Nanobody designs against a SnoaL-like domain protein

The target was a SnoaL-like domain-containing protein from Hypocreomycetidae.

Target sequence: MSFKETIENTATGWISDLESRSLDIVVSKWTDDIHYAVHPDDAGVYPMTREQFRTNDRTATIFQNLKLFKIRVNEIYSDAEKRTVTMVCTSNGELEVGPYRTDCLFVLTMTEDGKKIVKLTEWLDTHSRQ

Starting nanobody, numbered sequentially rather than by an antibody scheme: QVQLQESGGGLVQAGGSLRLSCAASGSIDDIAFMGWYRQAPGKQRELLASILNDGRTLYADSVKDRFTISRDNAKNTVYLQINSLKPEDTAVYYCNSFKIVSAILVESYWGQGTQVTVSS

Computed backbone of the complex, before any changes:
């Protein structure tokens, strides 16, 4: 398996981890000192380390609101030299109050072996949630 | 941070009507849903109605003939018209909103509630 294939598998594996809606699974590929950020950051809470994300009160309650959650990877781009994978995605979720859809983009930077994530940034199109 | 403030509750005779209001303030540009719940003493909180950003509405079967949700976007306010009230409708009525804060993270916000008491 090429290094490029390795980092792409780590990235798509993390998409599968997201669909589990399990906090421990979602962070399982993260390094302890990951730089995790979401844009927009209106609340000013990013970046976070893995433990900051795991213990954030907002994170713990949010997974409990979803009945269904799926992410479609529409496009994937990777740069083996920079150890970076970009994924253009559409997420679909179902809450008790109704369904939503979000267009989003993830940029992941990997460890030297390509098997863990050291930087993860997420951009949301907040107007596409319906 | 989203702040929700309910109003319009009170004491009303059976068969009467009330219009509940929920004013939203704060970081509200990206709220995906607003809705109404109620909770009577000793009972679980129940969803009554919700309204999506595109204007679609959802109702619980138990109230769909009597309750109407609507929104005034200029005032960032959602209303619940509650008609033909029965003593069984006595509860605290809560406004709720949901904000999508990441691909997987959904935050919910709640008001403090407004009491509706229906007397016979």
């Amino acid at each position: 398996m090429s290094f490029k294939e390795t980092i792409e598998n780590t990235a798509t594996g993390w998409i599968s981890d997201l669909e589990s809606r399990s906090l421990d699974i979602v962070v399982s590929k993260w390094t302890d000192d990951i730089h995790y950020a979401v844009h927009p950051d209106d609340a000013g809470v990013y970046p976070m380390t893995r433990e900051q994300f795991r213990t954030n009160d907002r994170t713990a309650t949010i997974f409990q609101n979803l009945k269904l959650f799926k992410i479609r990877v529409n496009e994937i781009y990777s740069d083996a030299e920079k150890r970076t994978v970009t994924m253009v995605c559409t997420s679909n979720g179902e809450l008790e109050v109704g369904p939503y859809r979000t267009d989003c983009l993830f940029v992941l930077t990997m460890t030297e072996d390509g098997k863990k994530i050291v930087k993860l940034t997420e951009w949301l199109d907040t107007h596409s949630r319906q | 941070q989203v702040q929700l403030q309910e109003s319009g509750g009170g004491l009303v005779q059976a068969g009467g009507s009330l219009r509940l209001s929920c004013a939203a303030s704060g970081s509200i540009d990206d709220i995906a849903f607003m809705g109404w719940y109620r909770q009577a003493p000793g009972k679980q909180r129940e969803l009554l109605a919700s309204i999506l950003n595109d204007g679609r509405t959802l109702y619980a079967d138990s109230v769909k003939d009597r309750f109407t949700i609507s929104r005034d976007n200029a005032k960032n306010t959602v209303y619940l018209q509650i008609n033909s009230l029965k003593p069984e409708d006595t509860a605290v009525y809560y406004c709720n909103s949901f904000k999508i804060v990441s691909a997987i993270l959904v935050e919910s916000y709640w008001g403090q509630g407004t009491q509706v008491t229906v007397s016979s």

Every structure, gain, loss and tie described here was computed, not measured.

The first design swapped Val101 to Pro in the binder's CDR3. In silico, affinity declined relative to the starting nanobody, which remained the incumbent. Valine had only grazed the target, and proline settled against target Val45, but binder Phe33 and Val106 lost target Leu95, and binder Leu105 lost target Ile62. Proline's rigid backbone may have pulled the loop off these hydrophobic partners.

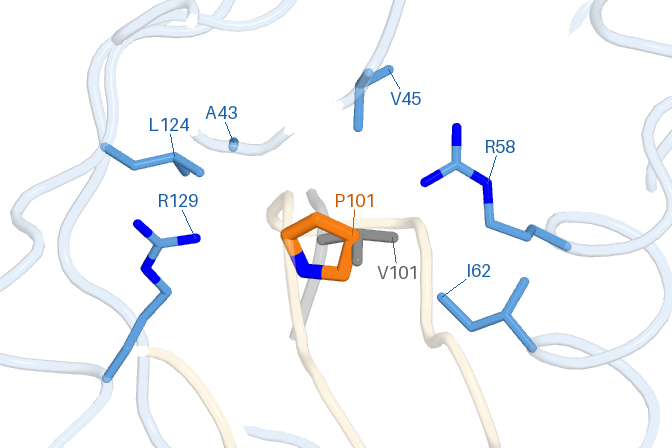
Val101 to Pro, with the old side chain gray, the new one orange, and target residues including Val45 and Ile62 blue. Dashes in these pictures mark polar contacts in a single prediction; the discussion ignores those that don't recur across predictions.

Next came Leu58 to Arg in the binder's CDR2. This design was predicted to bind more readily than the incumbent and replaced it. Leucine had scarcely reached target Val97 and Gly98, whereas arginine formed a salt bridge with target Glu94 and a hydrogen bond to the Glu96 backbone. A long, positive side chain apparently suited this acidic stretch, even though binder Tyr37 lost its hydrogen bond to Glu96.

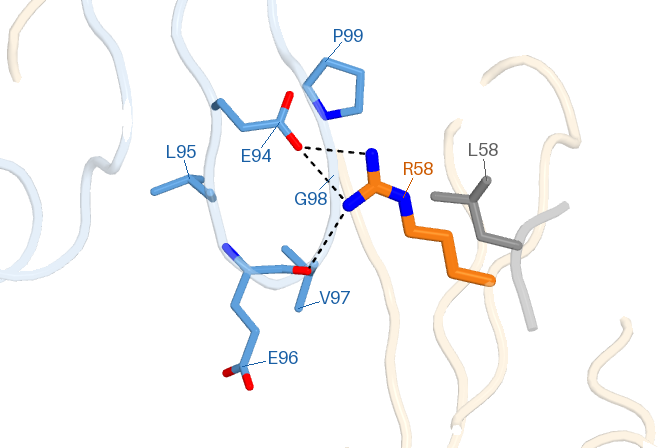
Leu58 to Arg beside target residues Glu94 through Pro99.

One design combined Ala32 to Asn in CDR1 with Ile100 to His and Val101 to Tyr in CDR3. It underperformed the incumbent by a wide predicted margin. Binder Ile100 had rested on target Tyr100, and binder Val101 on target Val45. The variant could not be placed reliably on the target, so its contacts offered no explanation and no single swap could be blamed.

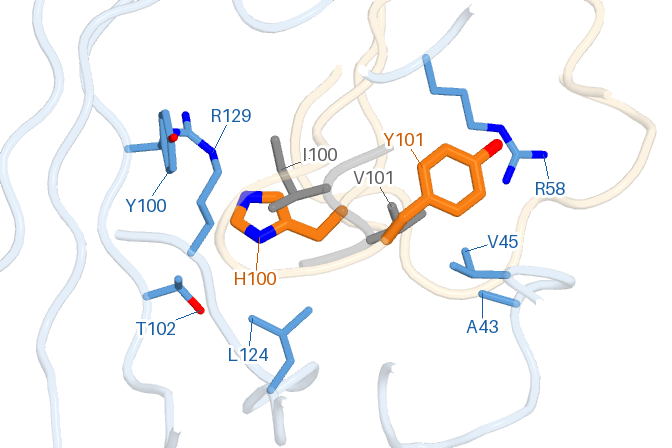
Ile100 to His and Val101 to Tyr, with target Val45, Tyr100 and Arg129.

Binder Ala32 to Trp was tried alone. Computed affinity fell below the incumbent's. Neither residue held a steady target contact, but binder Asp30 lost its packing and salt bridge with target Arg129, and binder Phe33 lost target Gly98. The bulky ring probably disturbed its CDR1 neighbours while adding nothing itself.

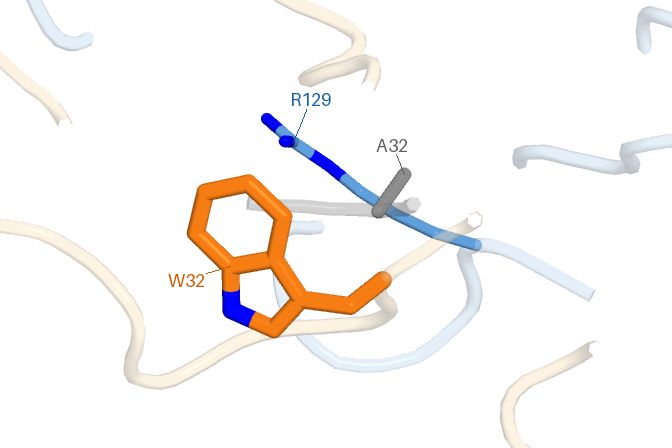
Ala32 to Trp near target Arg129.

With Val101 to Gln, the binder was expected to associate less readily than the incumbent. Glutamine gave up valine's contact with target Val45 and only brushed the surface. Some contacts appeared elsewhere, but binder Ile104 lost target Phe69 and binder Leu105 lost target Tyr36, suggesting that the longer, polar residue seated the loop less well.

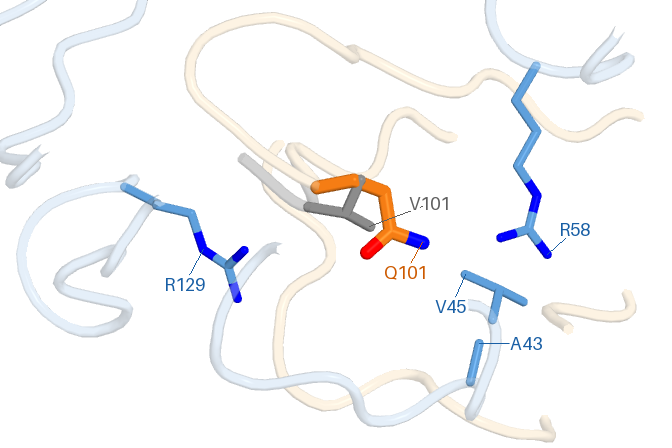
Val101 to Gln among target Ala43, Val45, Arg58 and Arg129.

The next set was Leu52 to Ser in CDR2, with Ile104 to Met and Glu107 to Asp in CDR3. It outperformed the incumbent in the predictions, and all three swaps were carried forward. Ser52 gave up leucine's contact with target Pro99, while Asp107 preserved the salt bridge to target Arg58. Met104 stayed among target Trp14, Leu18, Tyr36 and Phe53, exchanging Phe69 for Trp30. Flexible methionine may have fitted this largely aromatic pocket better, though no design isolated its contribution.

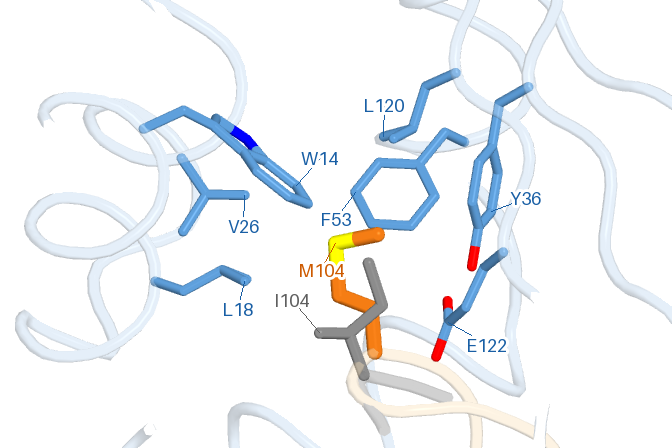
Ile104 to Met among target Trp14, Leu18, Tyr36 and Phe53.

Val106 to Met followed in CDR3. Modelled affinity improved, making this design the incumbent. Methionine retained the backbone hydrogen bond with target Arg58 and the packing against target Thr61 and Ile62, and also reached target Leu95. Its extra length plausibly let it span the nonpolar surface between a helix and a strand.

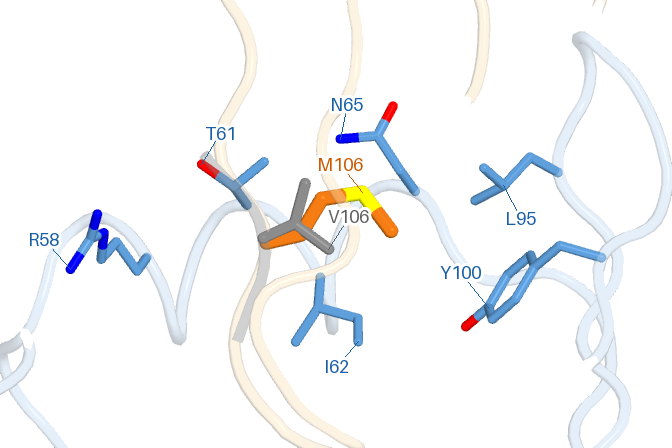
Val106 to Met with target Arg58, Thr61, Ile62 and Leu95.

Swapping Phe33 to Ile in CDR1 gave a design predicted to bind less readily than the incumbent. Phenylalanine had covered target Leu95, Val97, Gly98 and Tyr100. Isoleucine picked up Pro99 but lost Leu95 and Tyr100, and binder Arg56 and Arg58 lost hydrogen bonds to the nearby target backbone. The broad ring seemed to help position this whole patch.

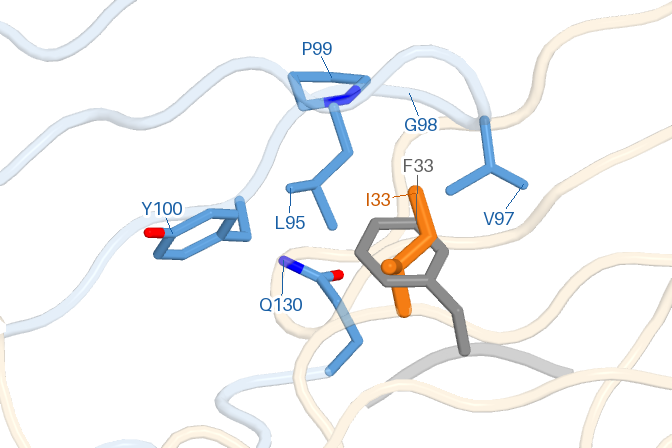
Phe33 to Ile against target Leu95, Val97, Gly98, Pro99 and Tyr100.

Another design made a swap in each CDR: Asp30 to Gly, Ser50 to Asp and Leu105 to Met. Its computed standing was far below the incumbent's. Position 30 hardly met the target either way. Asp50 lost serine's hydrogen bond to the target Val97 backbone, Met105 lost target Phe53 and Thr59, and the binder's framework Leu47 came away from target Glu96 and Val97. A negative charge near that acidic stretch may have been costly, but the swaps' effects could not be separated.

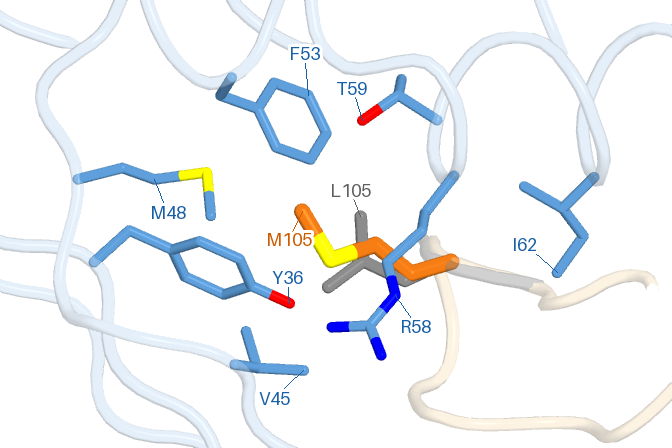
Leu105 to Met among target Tyr36, Val45, Met48, Phe53 and Thr59.

After Ile100 to Val in the binder's CDR3, affinity in silico was on par with the incumbent's, and the swap was not kept. Valine still lay against target Tyr100, which binder Met106 now also touched. Isoleucine's extra carbon appeared dispensable.

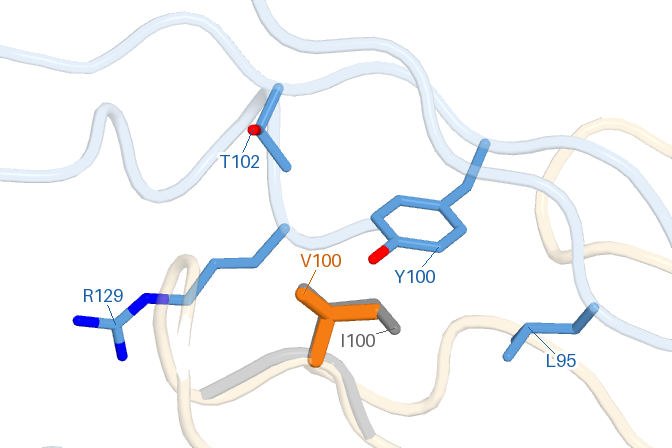
Ile100 to Val beside target Leu95, Tyr100 and Thr102.

With Ser108 to Thr, also in CDR3, the design was predicted to associate about as readily as the incumbent, which stayed. Threonine turned a glancing contact with target Thr61 into firmer packing, apparently too small an addition to matter.

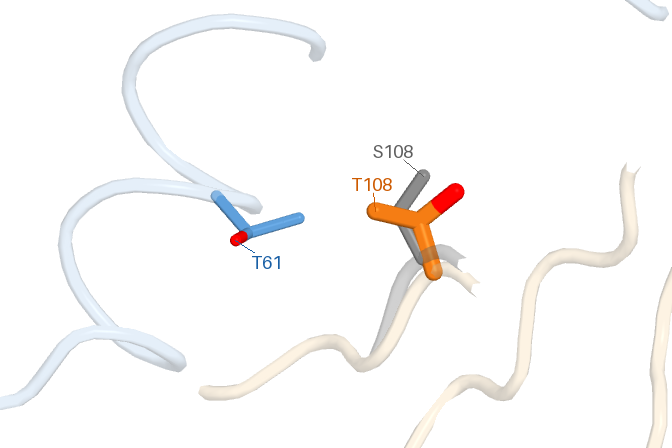
Ser108 to Thr next to target Thr61.

Ser50 to Ala in CDR2 roughly matched the incumbent in the calculations and was not adopted. Alanine lost the hydrogen bond to the target Val97 backbone but still packed against that residue. Losing this bond alone was therefore unlikely to explain the large drop in the design containing Asp50.

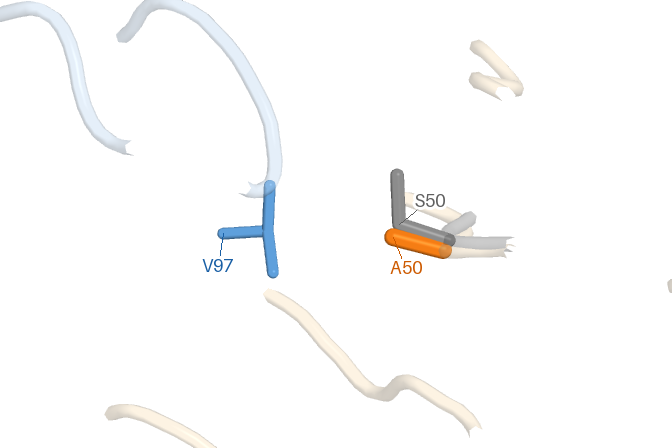
Ser50 to Ala next to target Val97.

Leu105 to Phe in CDR3 lowered modelled affinity relative to the incumbent. The ring kept most of leucine's partners, trading target Thr59 for Asn56. However, binder Ser102 lost its hydrogen bond to target Tyr36, and binder Phe98 and Asp107 lost packing against target Asn65 and Arg58, respectively. The larger side chain may have fitted only by displacing the rest of the loop.

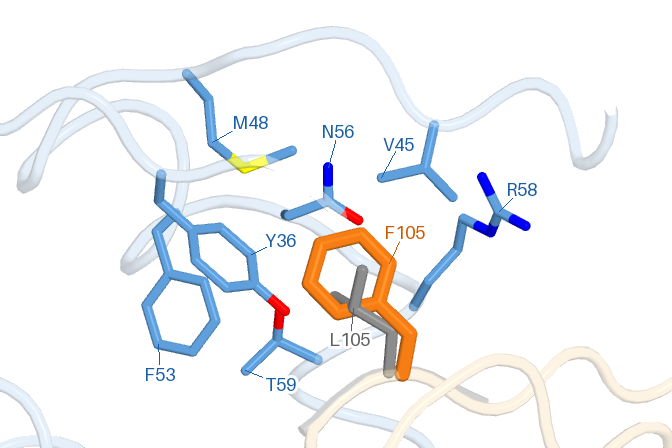
Leu105 to Phe among target Tyr36, Met48, Phe53, Asn56 and Thr59.

With Phe33 to Leu, the binder was expected to engage less readily than the incumbent. Leucine kept target Leu95 but, like isoleucine, exchanged target Tyr100 for Pro99. Binder Arg56 again lost its hydrogen bond to the Pro99 backbone. Together, the two designs suggested that hydrophobicity alone could not replace the aromatic ring.

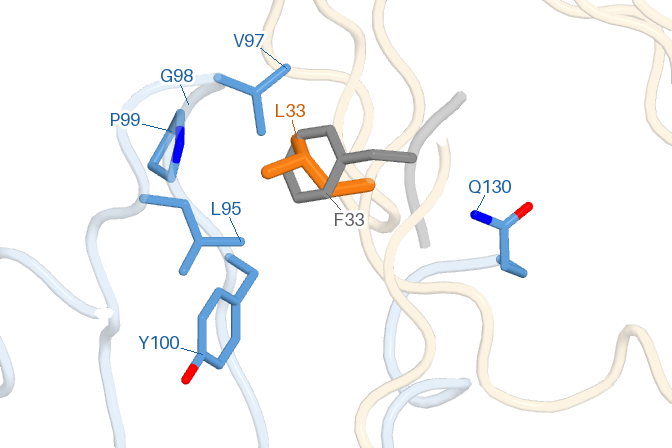
Phe33 to Leu against target Leu95, Val97, Pro99 and Tyr100.

Ser102 to Asn in CDR3 left the design far behind the incumbent in predicted binding. Asparagine kept serine's hydrogen bonds to target Tyr36 and Glu122 and added packing against Glu122 and Leu124, while binder Ala103 lost target Phe69 and binder Arg56 lost its bond to target Pro99. Crowding was a possible cause, but the contacts did not account for so large a drop.

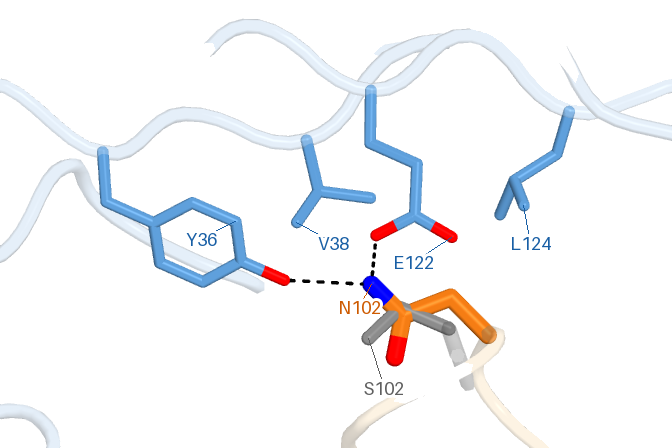
Ser102 to Asn among target Tyr36, Val38, Glu122 and Leu124.

The best design overall carried Leu52 to Ser, Leu58 to Arg, Ile104 to Met, Val106 to Met and Glu107 to Asp. It was predicted to bind far better than the starting nanobody, with a confidently modelled interface.

Final sequence: QVQLQESGGGLVQAGGSLRLSCAASGSIDDIAFMGWYRQAPGKQRELLASISNDGRTRYADSVKDRFTISRDNAKNTVYLQINSLKPEDTAVYYCNSFKIVSAMLMDSYWGQGTQVTVSS

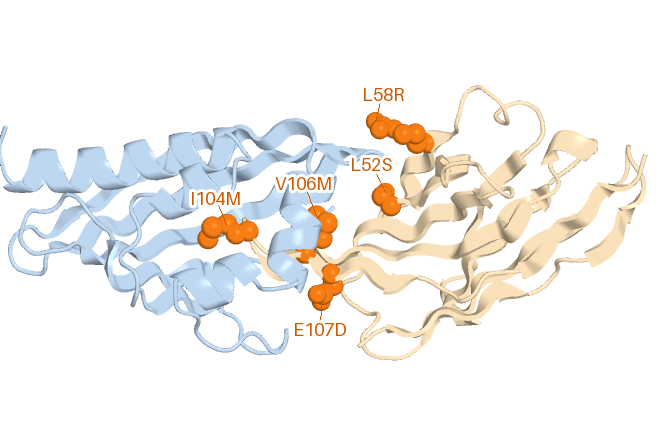
The final complex, with the target pale blue, the binder pale orange and the side chains changed from the start as orange spheres.

The predictions favored a binder whose CDR3 filled the target's hydrophobic pocket. That meant a small Ser102 hydrogen bonding to target Tyr36 and Glu122, followed by nonpolar Ala103, Met104 and Leu105. A long Met106 reached target Leu95, and an acidic residue at binder position 107 paired with target Arg58. Met104 and Asp107 were supported only as a set with Ser52.

Along target Glu94 to Tyr100, the predictions favored an aromatic ring at binder position 33, a positive arginine at 58, a small serine or alanine at 50, and isoleucine or valine at 100. They argued against aliphatic replacements for binder Phe33, proline or glutamine in place of Val101, and extra bulk at 32, 102 or 105. Negative charge at 50 was also suspect, although it was never tested alone.